# Minibinder mutations against a bS18 acetyltransferase

The target was [ribosomal protein bS18]-alanine N-acetyltransferase from Bacillota.

Target sequence: MLLQDLDQVLQVERRAFTAPWSRAAFLGELVENKLARYVVAELDGRVVGYGGLWLILDEGHVTNIAVDPDYRGRKLGDKLLRTLMSLCAANGGRKMTLEVRVSNTVAQNLYRKYGFERVGLRKGYYTDNKEDAIIMWVDLPPMDRVTAGGELI

Starting binder: MNYSKLNVTYEDLLEDIEKLIEAAKKGDKEEFDYLLQIAALKFKRYLEMNGLDKERSESLYKSLKEVAEKQGEKYLVRFFDFLKNRFILGLR

This is the structural model for those sequences.
């Protein structure tokens, strides 16, 4: 994600969420937050999704994965998640975590597809409607000890 | 995963701020960056363990930010704004 992407990222943000982050919040994440890493999904030169995480020790803490509602069903969420997992592993990450609404079965199924497992519940986590969050974790294999397809050497 | 089970107190958060300010004064960038990561995990854990609502979470954030402001550590002040945006305002 580059500074020139920010207007289009904000457009995706406002379409995907009822309580969107401000321009100032994204700008701070891109330019000033040493922990943050963000990527965009482009289709025909247009930003149609984004994702981000905080790199904290050997852990990737996903901040968000968002896809423009008009571009759903094209596996853009899959591509964003795979990119974040690769970015986390490339920076020495061994694990990733996220929070997801109990009502968001689509996102939960995506995360399970990529090896995330439920490890906990946070009651009343989301302040807008007091919805519970599912806490999910995945272990990332060491890059130098695992081949494609998860074989050990 | 160790930090997900820690009993984090307000005093622990203040101690982390003191260590961060000390590292900044020494110009120890590696220690500062390490301590920043520890502070982020402890802040997240403190909010979760204490079941803080939005108003109480904002009060905590303001208290910790004020300590950093009084010590003149500009990046640490902005870092608390990132924590607020991620863990208080940015819950989507």
């Amino acid at each position: 994600m580059l500074l020139q992407d920010l207007d289009q990222v904000l457009q995706v943000e406002r379409r995907a969420f009822t309580a969107p982050w401000s321009r100032a919040a994204f700008l701070g994440e891109l330019v000033e937050n040493k922990l943050a890493r963000y990527v965009v999904a482009e289709l025909d030169g247009r930003v149609v999704g984004y994702g981000g995480l905080w790199l904290i020790l050997d852990e990737g803490h996903v901040t968000n994965i968002a896809v423009d509602p008009d571009y759903r069903g094209r596996k853009l969420g899959d591509k964003l998640l795979r990119t974040l997992m690769s970015l986390c592993a490339a920076n020495g990450g061994r694990k990733m975590t996220l929070e997801v609404r109990v009502s968001n079965t689509v996102a939960q199924n995506l995360y399970r597809k990529y090896g995330f497992e439920r490890v906990g519940l946070r009651k009343g986590y989301y302040t807008d409607n007091k919805e519970d969050a599912i806490i999910m974790w995945v272990d990332l294999p060491p890059m130098d000890r695992v081949t494609a397809g998860g074989e050990l050497i | 995963m160790n930090y997900s089970k820690l009993n984090v107190t307000y005093e622990d958060l203040l101690e982390d701020i003191e260590k961060l300010i000390e590292a900044a004064k020494k110009g120890d960038k590696e220690e500062f960056d390490y301590l920043l990561q520890i502070a982020a995990l402890k802040f997240k854990r403190y909010l979760e363990m204490n079941g803080l609502d939005k108003e109480r979470s904002e009060s905590l954030y303001k208290s910790l930010k004020e300590v950093a402001e009084k010590q003149g550590e500009k990046y640490l002040v902005r870092f608390f704004d990132f924590l607020k945006n991620r863990f208080i305002l940015g819950l989507r």

All structures and binding effects here came from computation, not measurement.

## The binder's termini and helices 2 and 4

The first trial was F82H/R92F. Binder F82, in helix 4, lay against target G28, E32, N33 and W54, while the terminal R92 paired with target E13 and touched F17, W21 and N64. The variant was predicted to lose affinity, so the starting binder remained the reference. In a different pose, H82 retained only target W54 and F92 only W21. Lost packing and the missing salt bridge could both have contributed.

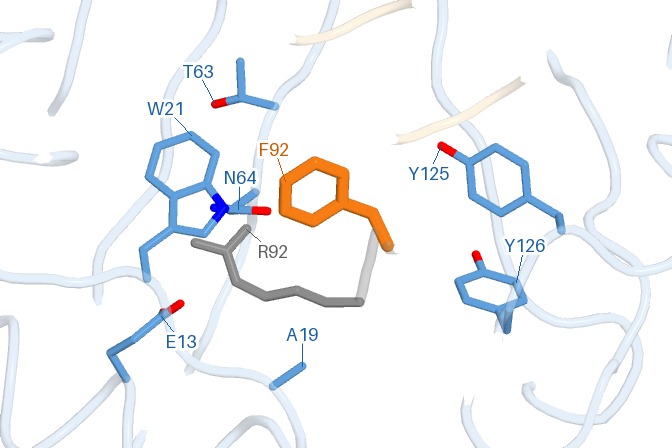
R92F near target E13, W21 and N64, with the old side chain gray, the new one orange and target residues blue. These views use one predicted model apiece and draw its polar contacts as dashes; some don't hold up in repeat predictions, and the text doesn't count them.

Next came K44S/R45L in helix 2. Binder K44 hydrogen-bonded to target H61 and formed a salt bridge with E99; R45 had no lasting contact. The pair greatly weakened predicted binding, and the variant could not be placed reliably. Serine lacks lysine's reach and charge, a plausible cause, though R45L also removed a positive charge.

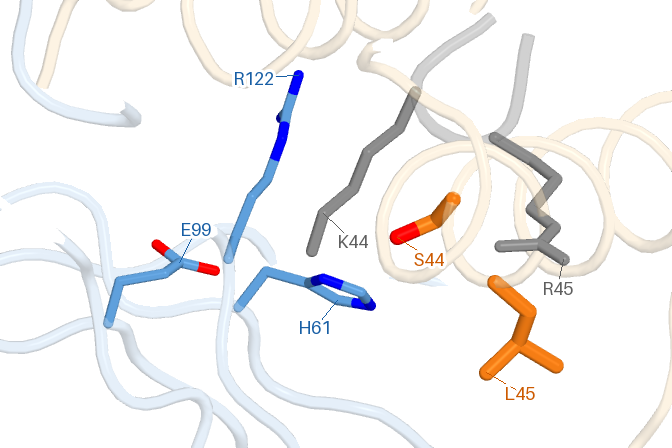
K44S and R45L with target H61, E99 and R122.

Y3F/A40L changed peripheral residues: binder Y3 grazed target L57, and A40 grazed L35 and I56. Against the target, the variant was predicted to perform far worse than the reference. No dependable pose emerged. Leucine may have crowded the face of helix 2, but such faint original contacts explained little.

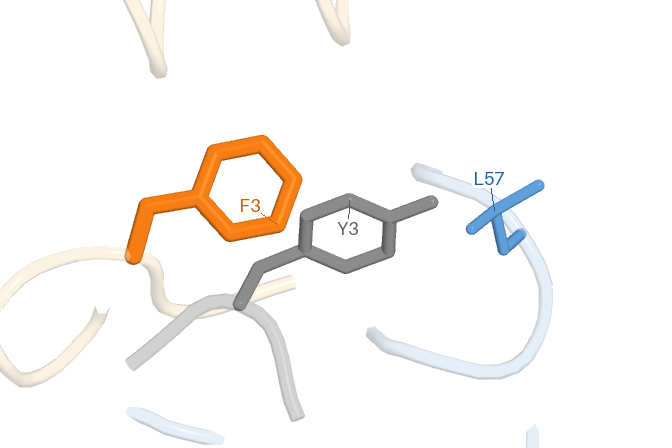
Y3F near target L57, with the variant laid onto the earlier design's pose.

In R78F/L91M, the binder's R78 had formed a salt bridge with target E32, and L91 had rested on target Y125 and Y126. The variant lost much of its predicted affinity, and its position on the target was uncertain. Phenylalanine cannot pair with a carboxylate, which may have mattered, although the methionine's share was unknown.

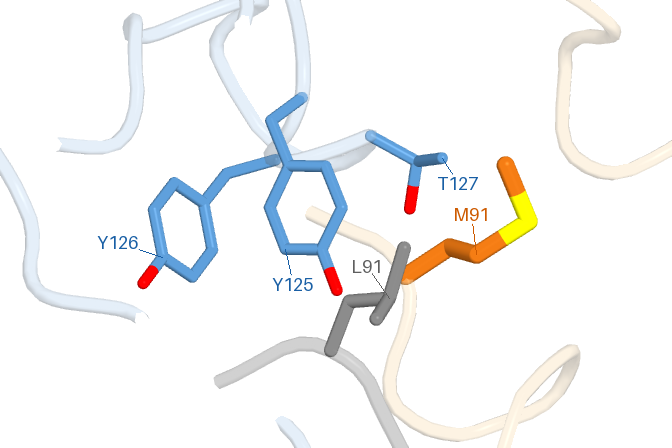
L91M near target Y125, Y126 and T127, with the variant laid onto the earlier design's pose.

## The target's L57 loop and the binder's tail

Q37K/R45L returned to helix 2, where binder Q37 touched target L35, I56 and L57 and hydrogen-bonded to the L57 backbone. R45 made no regular contact. The mutations weakened modelled binding. K37 kept target L35 and I56 but lost L57, and binder L41 left target I56. New contacts from binder M1 and I38 apparently did not compensate. A charged amine may have suited this nonpolar patch less well than an amide.

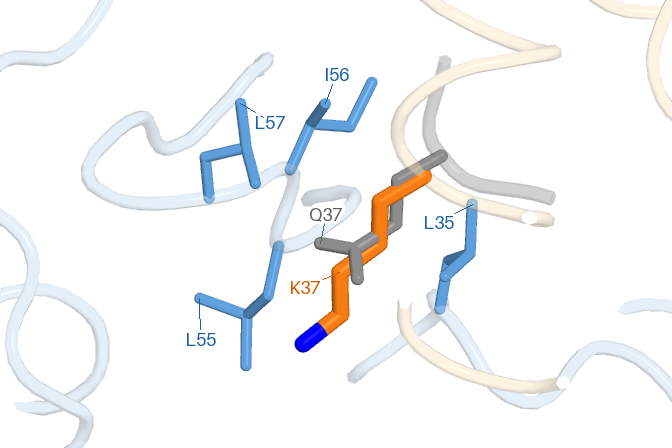
Q37K beside target L35, I56 and L57.

L14K/L91E combined a helix 1 position with no persistent target contact and the tail leucine lying on target Y125 and Y126. The variant was predicted to perform better than the reference, and replaced it. E91 hydrogen-bonded to target W21, whose indole NH can donate to a carboxylate, while K14 stayed off the interface. The backbone of binder F87 gained a hydrogen bond to target R122, although binder K44 lost its bond to H61 and binder E48 its salt bridge to R122. The tail's new polar contact may have helped, but neither mutation was tested alone.

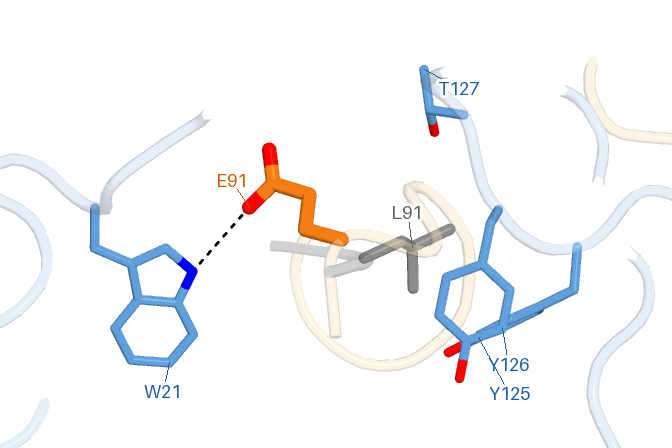
L91E with target W21, Y125, Y126 and T127.

## Helix 4 and the target's E32 and H61

K42R/R78S was made on this new reference. Binder K42 had no stable partner on the target, whereas R78 paired with target E32. The variant was predicted to lose affinity. R42 found no partner either, and S78 only brushed E32. The missing salt bridge was the likelier cause, even though binder K44 recovered its bonds to target H61 and E99.

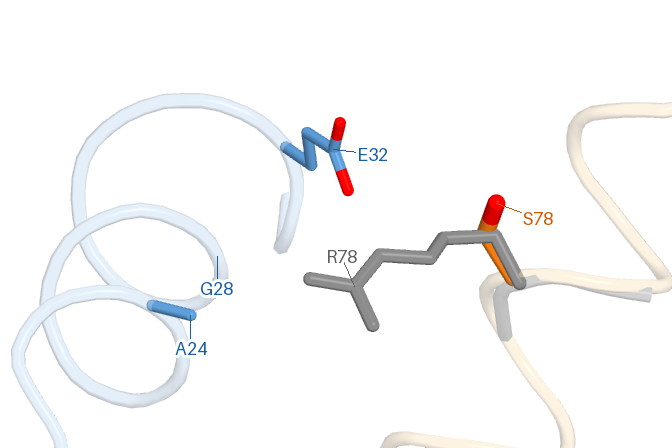
R78S near target A24, G28 and E32.

K44M/R78S altered binder K44, then resting on target H61, together with the arginine paired with target E32. The combination sharply weakened predicted binding. M44 lay against target I56 and H61, S78 again scarcely reached E32, and binder F87 lost its backbone bond to target R122. The drop exceeded that of K42R/R78S, suggesting that methionine, although similar in length, could not supply what lysine's amine offered near target E99.

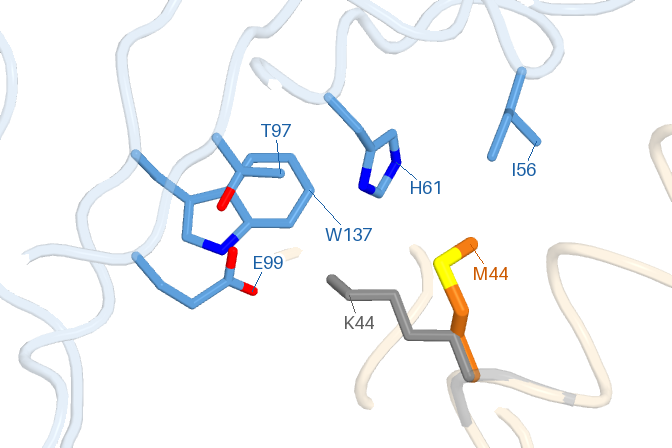
K44M among target I56, H61, T97, E99 and W137.

K54R/F82L followed. Binder K54, in helix 3, skimmed target T127, and F82 covered target G28, E32, N33 and W54. In the prediction, the variant performed worse than the reference. R54 settled against T127, but binder L89 lost its backbone hydrogen bond to that residue. L82 reached only target N33 and W54, so the smaller side chain probably covered less of the patch occupied in this pose.

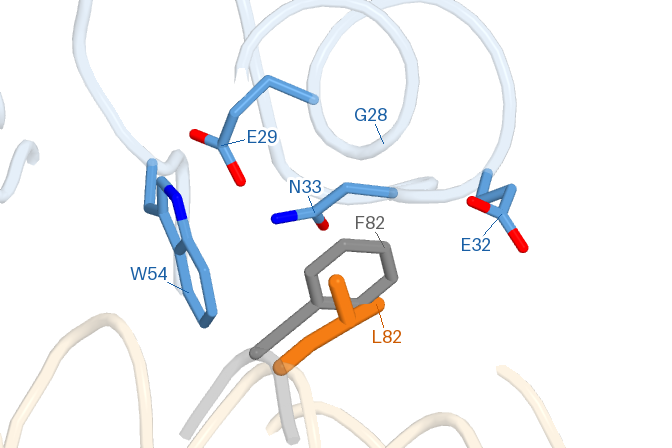
F82L with target G28, E29, E32, N33 and W54.

F82W/F87M changed that same binder F82 along with F87, whose backbone hydrogen-bonded to target R122. The variant suffered a large loss of predicted affinity, with no trustworthy pose. Tryptophan may have been too bulky, or methionine may have disturbed the end of helix 4; the two could not be separated.

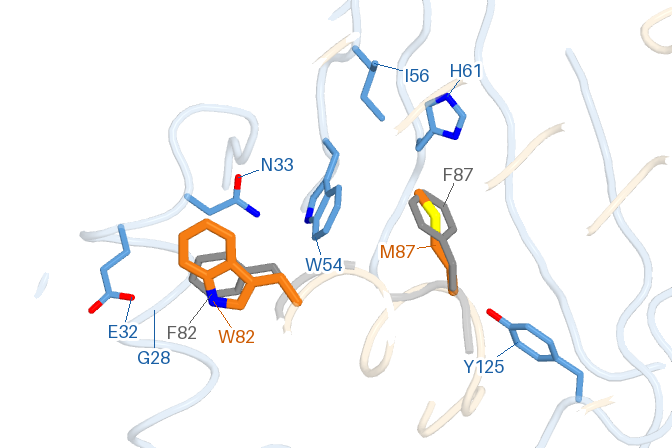
F82W and F87M with target G28, E32, N33, W54, I56, H61 and Y125.

## Helix 2 and the target's strands

E48Q/L52K involved binder E48, in helix 2, and L52, in the following loop, neither of which held a consistent target contact in the reference. The mutations greatly improved predicted binding, and this variant became the reference. The pose shifted. Q48 hydrogen-bonded to target T97, E99 and W137 and lay against I135 and W137, while K52 made no regular contact. Binder L41 gained contacts with target L57, E59 and H61, whereas binder D33 lost its salt bridge to K34 and Q37 its backbone bond to L57. A neutral amide can donate a hydrogen bond to E99 where glutamate would be repelled, which probably favored the shift, though L52K may have contributed.

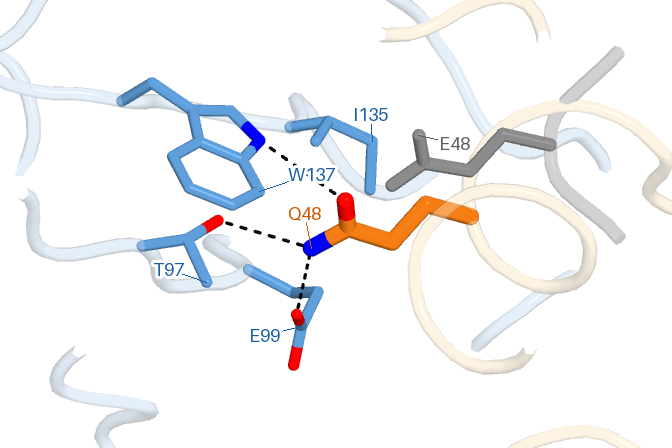
E48Q with target T97, E99, I135 and W137, the old binder laid onto the new pose.

Y34N/L47F came next. Binder Y34 rested on target L57, and the backbone of L47 hydrogen-bonded to target R122. The variant was expected to perform far worse than the reference. F47 preserved the backbone bond, but N34 hardly reached L57. Binder I38, M49 and L76 also lost contact with target L57, G120 and I56, respectively. Thinner nonpolar cover around L57 was a plausible cause, as was the added bulk at 47.

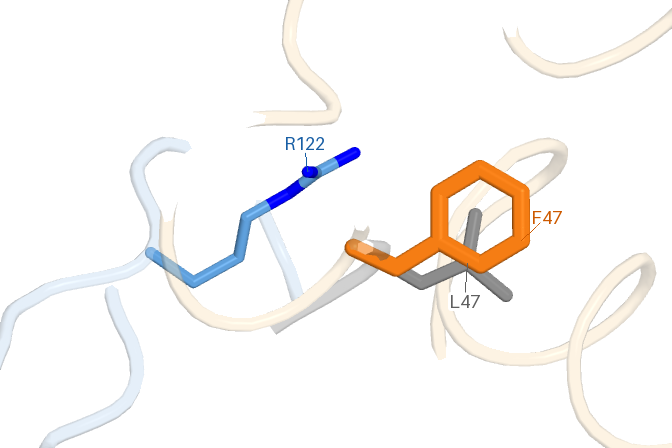
L47F beside target R122.

Q37E/Q48E exchanged two binder amides for acids. Q37 lay on target I56 and L57, and Q48 was bonded to target T97, E99 and W137. The variant's computed affinity fell steeply. E37 kept its neighbors, but E48 lost the hydrogen bonds, retained packing only with target I135, and put negative charge beside E99. This supported the case for glutamine at 48, although a charge against the nonpolar patch at 37 could also have been costly.

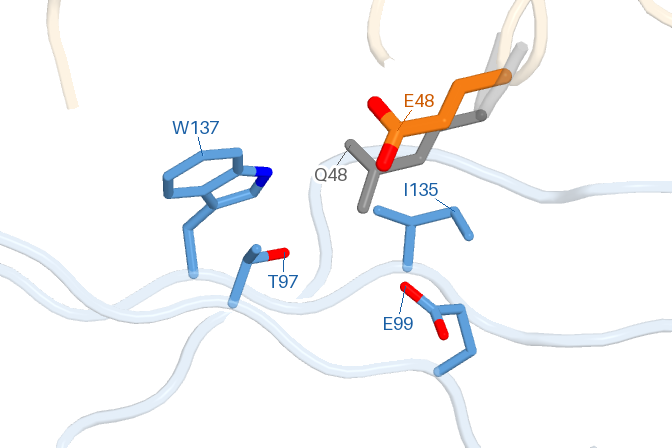
Q48E with target T97, E99, I135 and W137.

For K44Y/F87D, the reference had binder K44 bonded to target H61 and E99, and F87 lying on target E99 and Y125 with its backbone bonded to R122. The pair markedly weakened predicted binding. Y44 touched target H61 and T97 and hydrogen-bonded to E99, while D87 formed a salt bridge with R122 and a hydrogen bond to Y125. However, binder Q48 lost its bond to target E99, and R86 its bond to N64. Removing a positive charge and adding a negative one near E99 probably outweighed the new bonds.

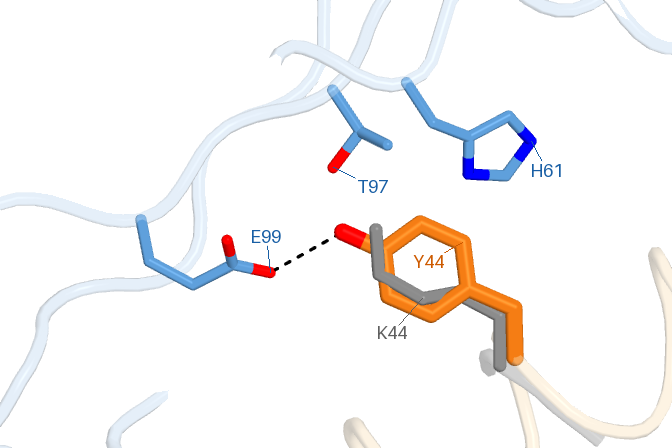
K44Y with target H61, T97 and E99.

## Helix 4 and the terminal arginine

In L76M/R92Y, binder L76 had sat against target L35 and I56. R92 had paired with target E13, lain on F17 and W21, and hydrogen-bonded to A19, W21 and N64. Against the target, the variant was modelled to perform far worse than the reference. M76 kept only I56, and Y92 had no lasting contact. As with R92F, an aromatic ring seemed unable to replace arginine's charge and hydrogen bonding.

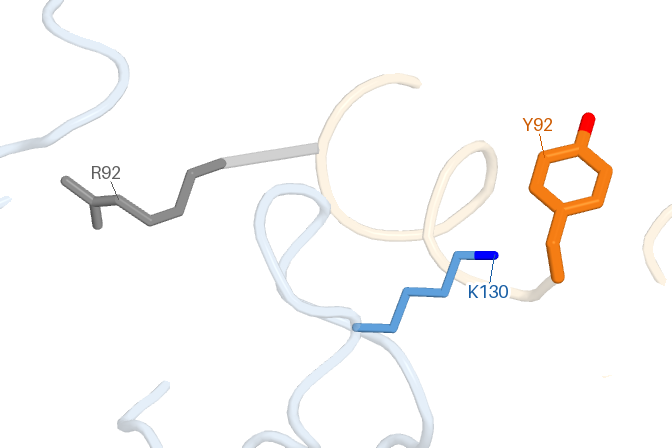
R92Y with target K130, the old binder laid onto the new pose.

F82L/F87W changed binder F82, now lying on target W21 and T63, and F87, on target E99 and Y125. The variant was predicted to keep its affinity, and the reference stood. L82 retained only W21. W87 kept its predecessor's contacts and added packing on target R122 and I135, but binder Q48 lost its bond to E99. The larger ring may have offset these losses, or position 82 may have mattered less in this pose.

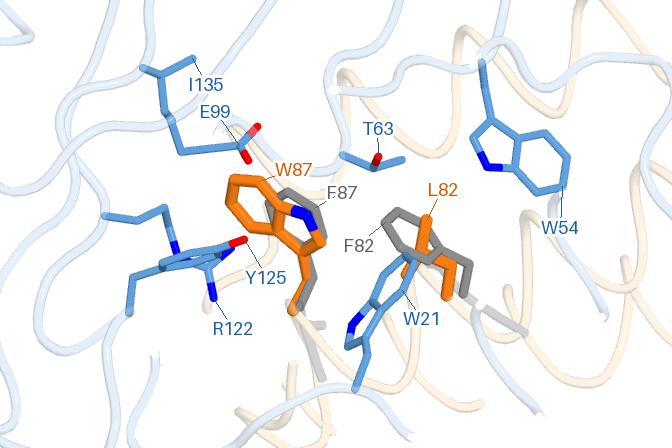
F82L and F87W with target W21, W54, T63, E99, R122, Y125 and I135.

## What this target wants

The best design carried L14K/E48Q/L52K/L91E. It was predicted to bind far better than the starting binder, with a confidently modelled interface.

Final binder: MNYSKLNVTYEDLKEDIEKLIEAAKKGDKEEFDYLLQIAALKFKRYLQMNGKDKERSESLYKSLKEVAEKQGEKYLVRFFDFLKNRFILGER

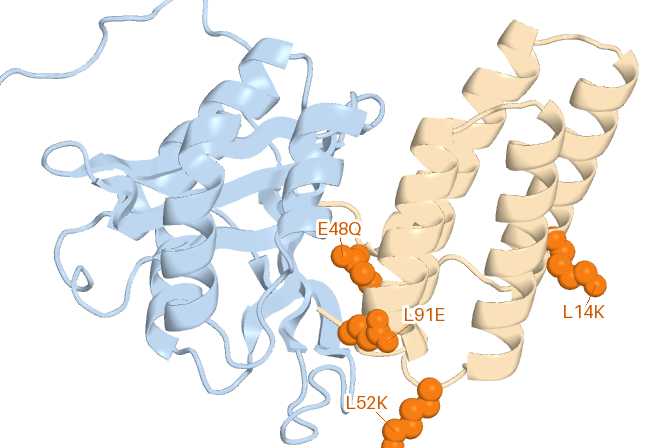
The final complex, with the target pale blue, the binder pale orange and side chains differing from the start as orange spheres.

The predictions favored hydrogen-bond donors around target E99: a neutral glutamine at binder position 48, also reaching T97 and W137, and a lysine at 44, also reaching H61. They favored arginine at binder 78 for target E32, and at 92 for the site formed by target E13, F17, W21 and N64.

Nonpolar packing carried much of the remaining modelled interface. Binder Y34, I38, L41 and L76, along with the neutral Q37, covered the target's L35, I56 and L57 patch. An aromatic residue suited binder 87 beside target Y125, and phenylalanine suited 82, with leucine tolerated alongside W87 in the final pose. Binder K14, K52 and E91 were carried forward without steady target contacts in the final model, so their roles remained unclear.

Because every mutation came in a pair, these preferences were inferences. The predictions argued against acids near target E99, charge at binder 37, shrinking Y34, and replacing K44, R78 or R92 with uncharged side chains.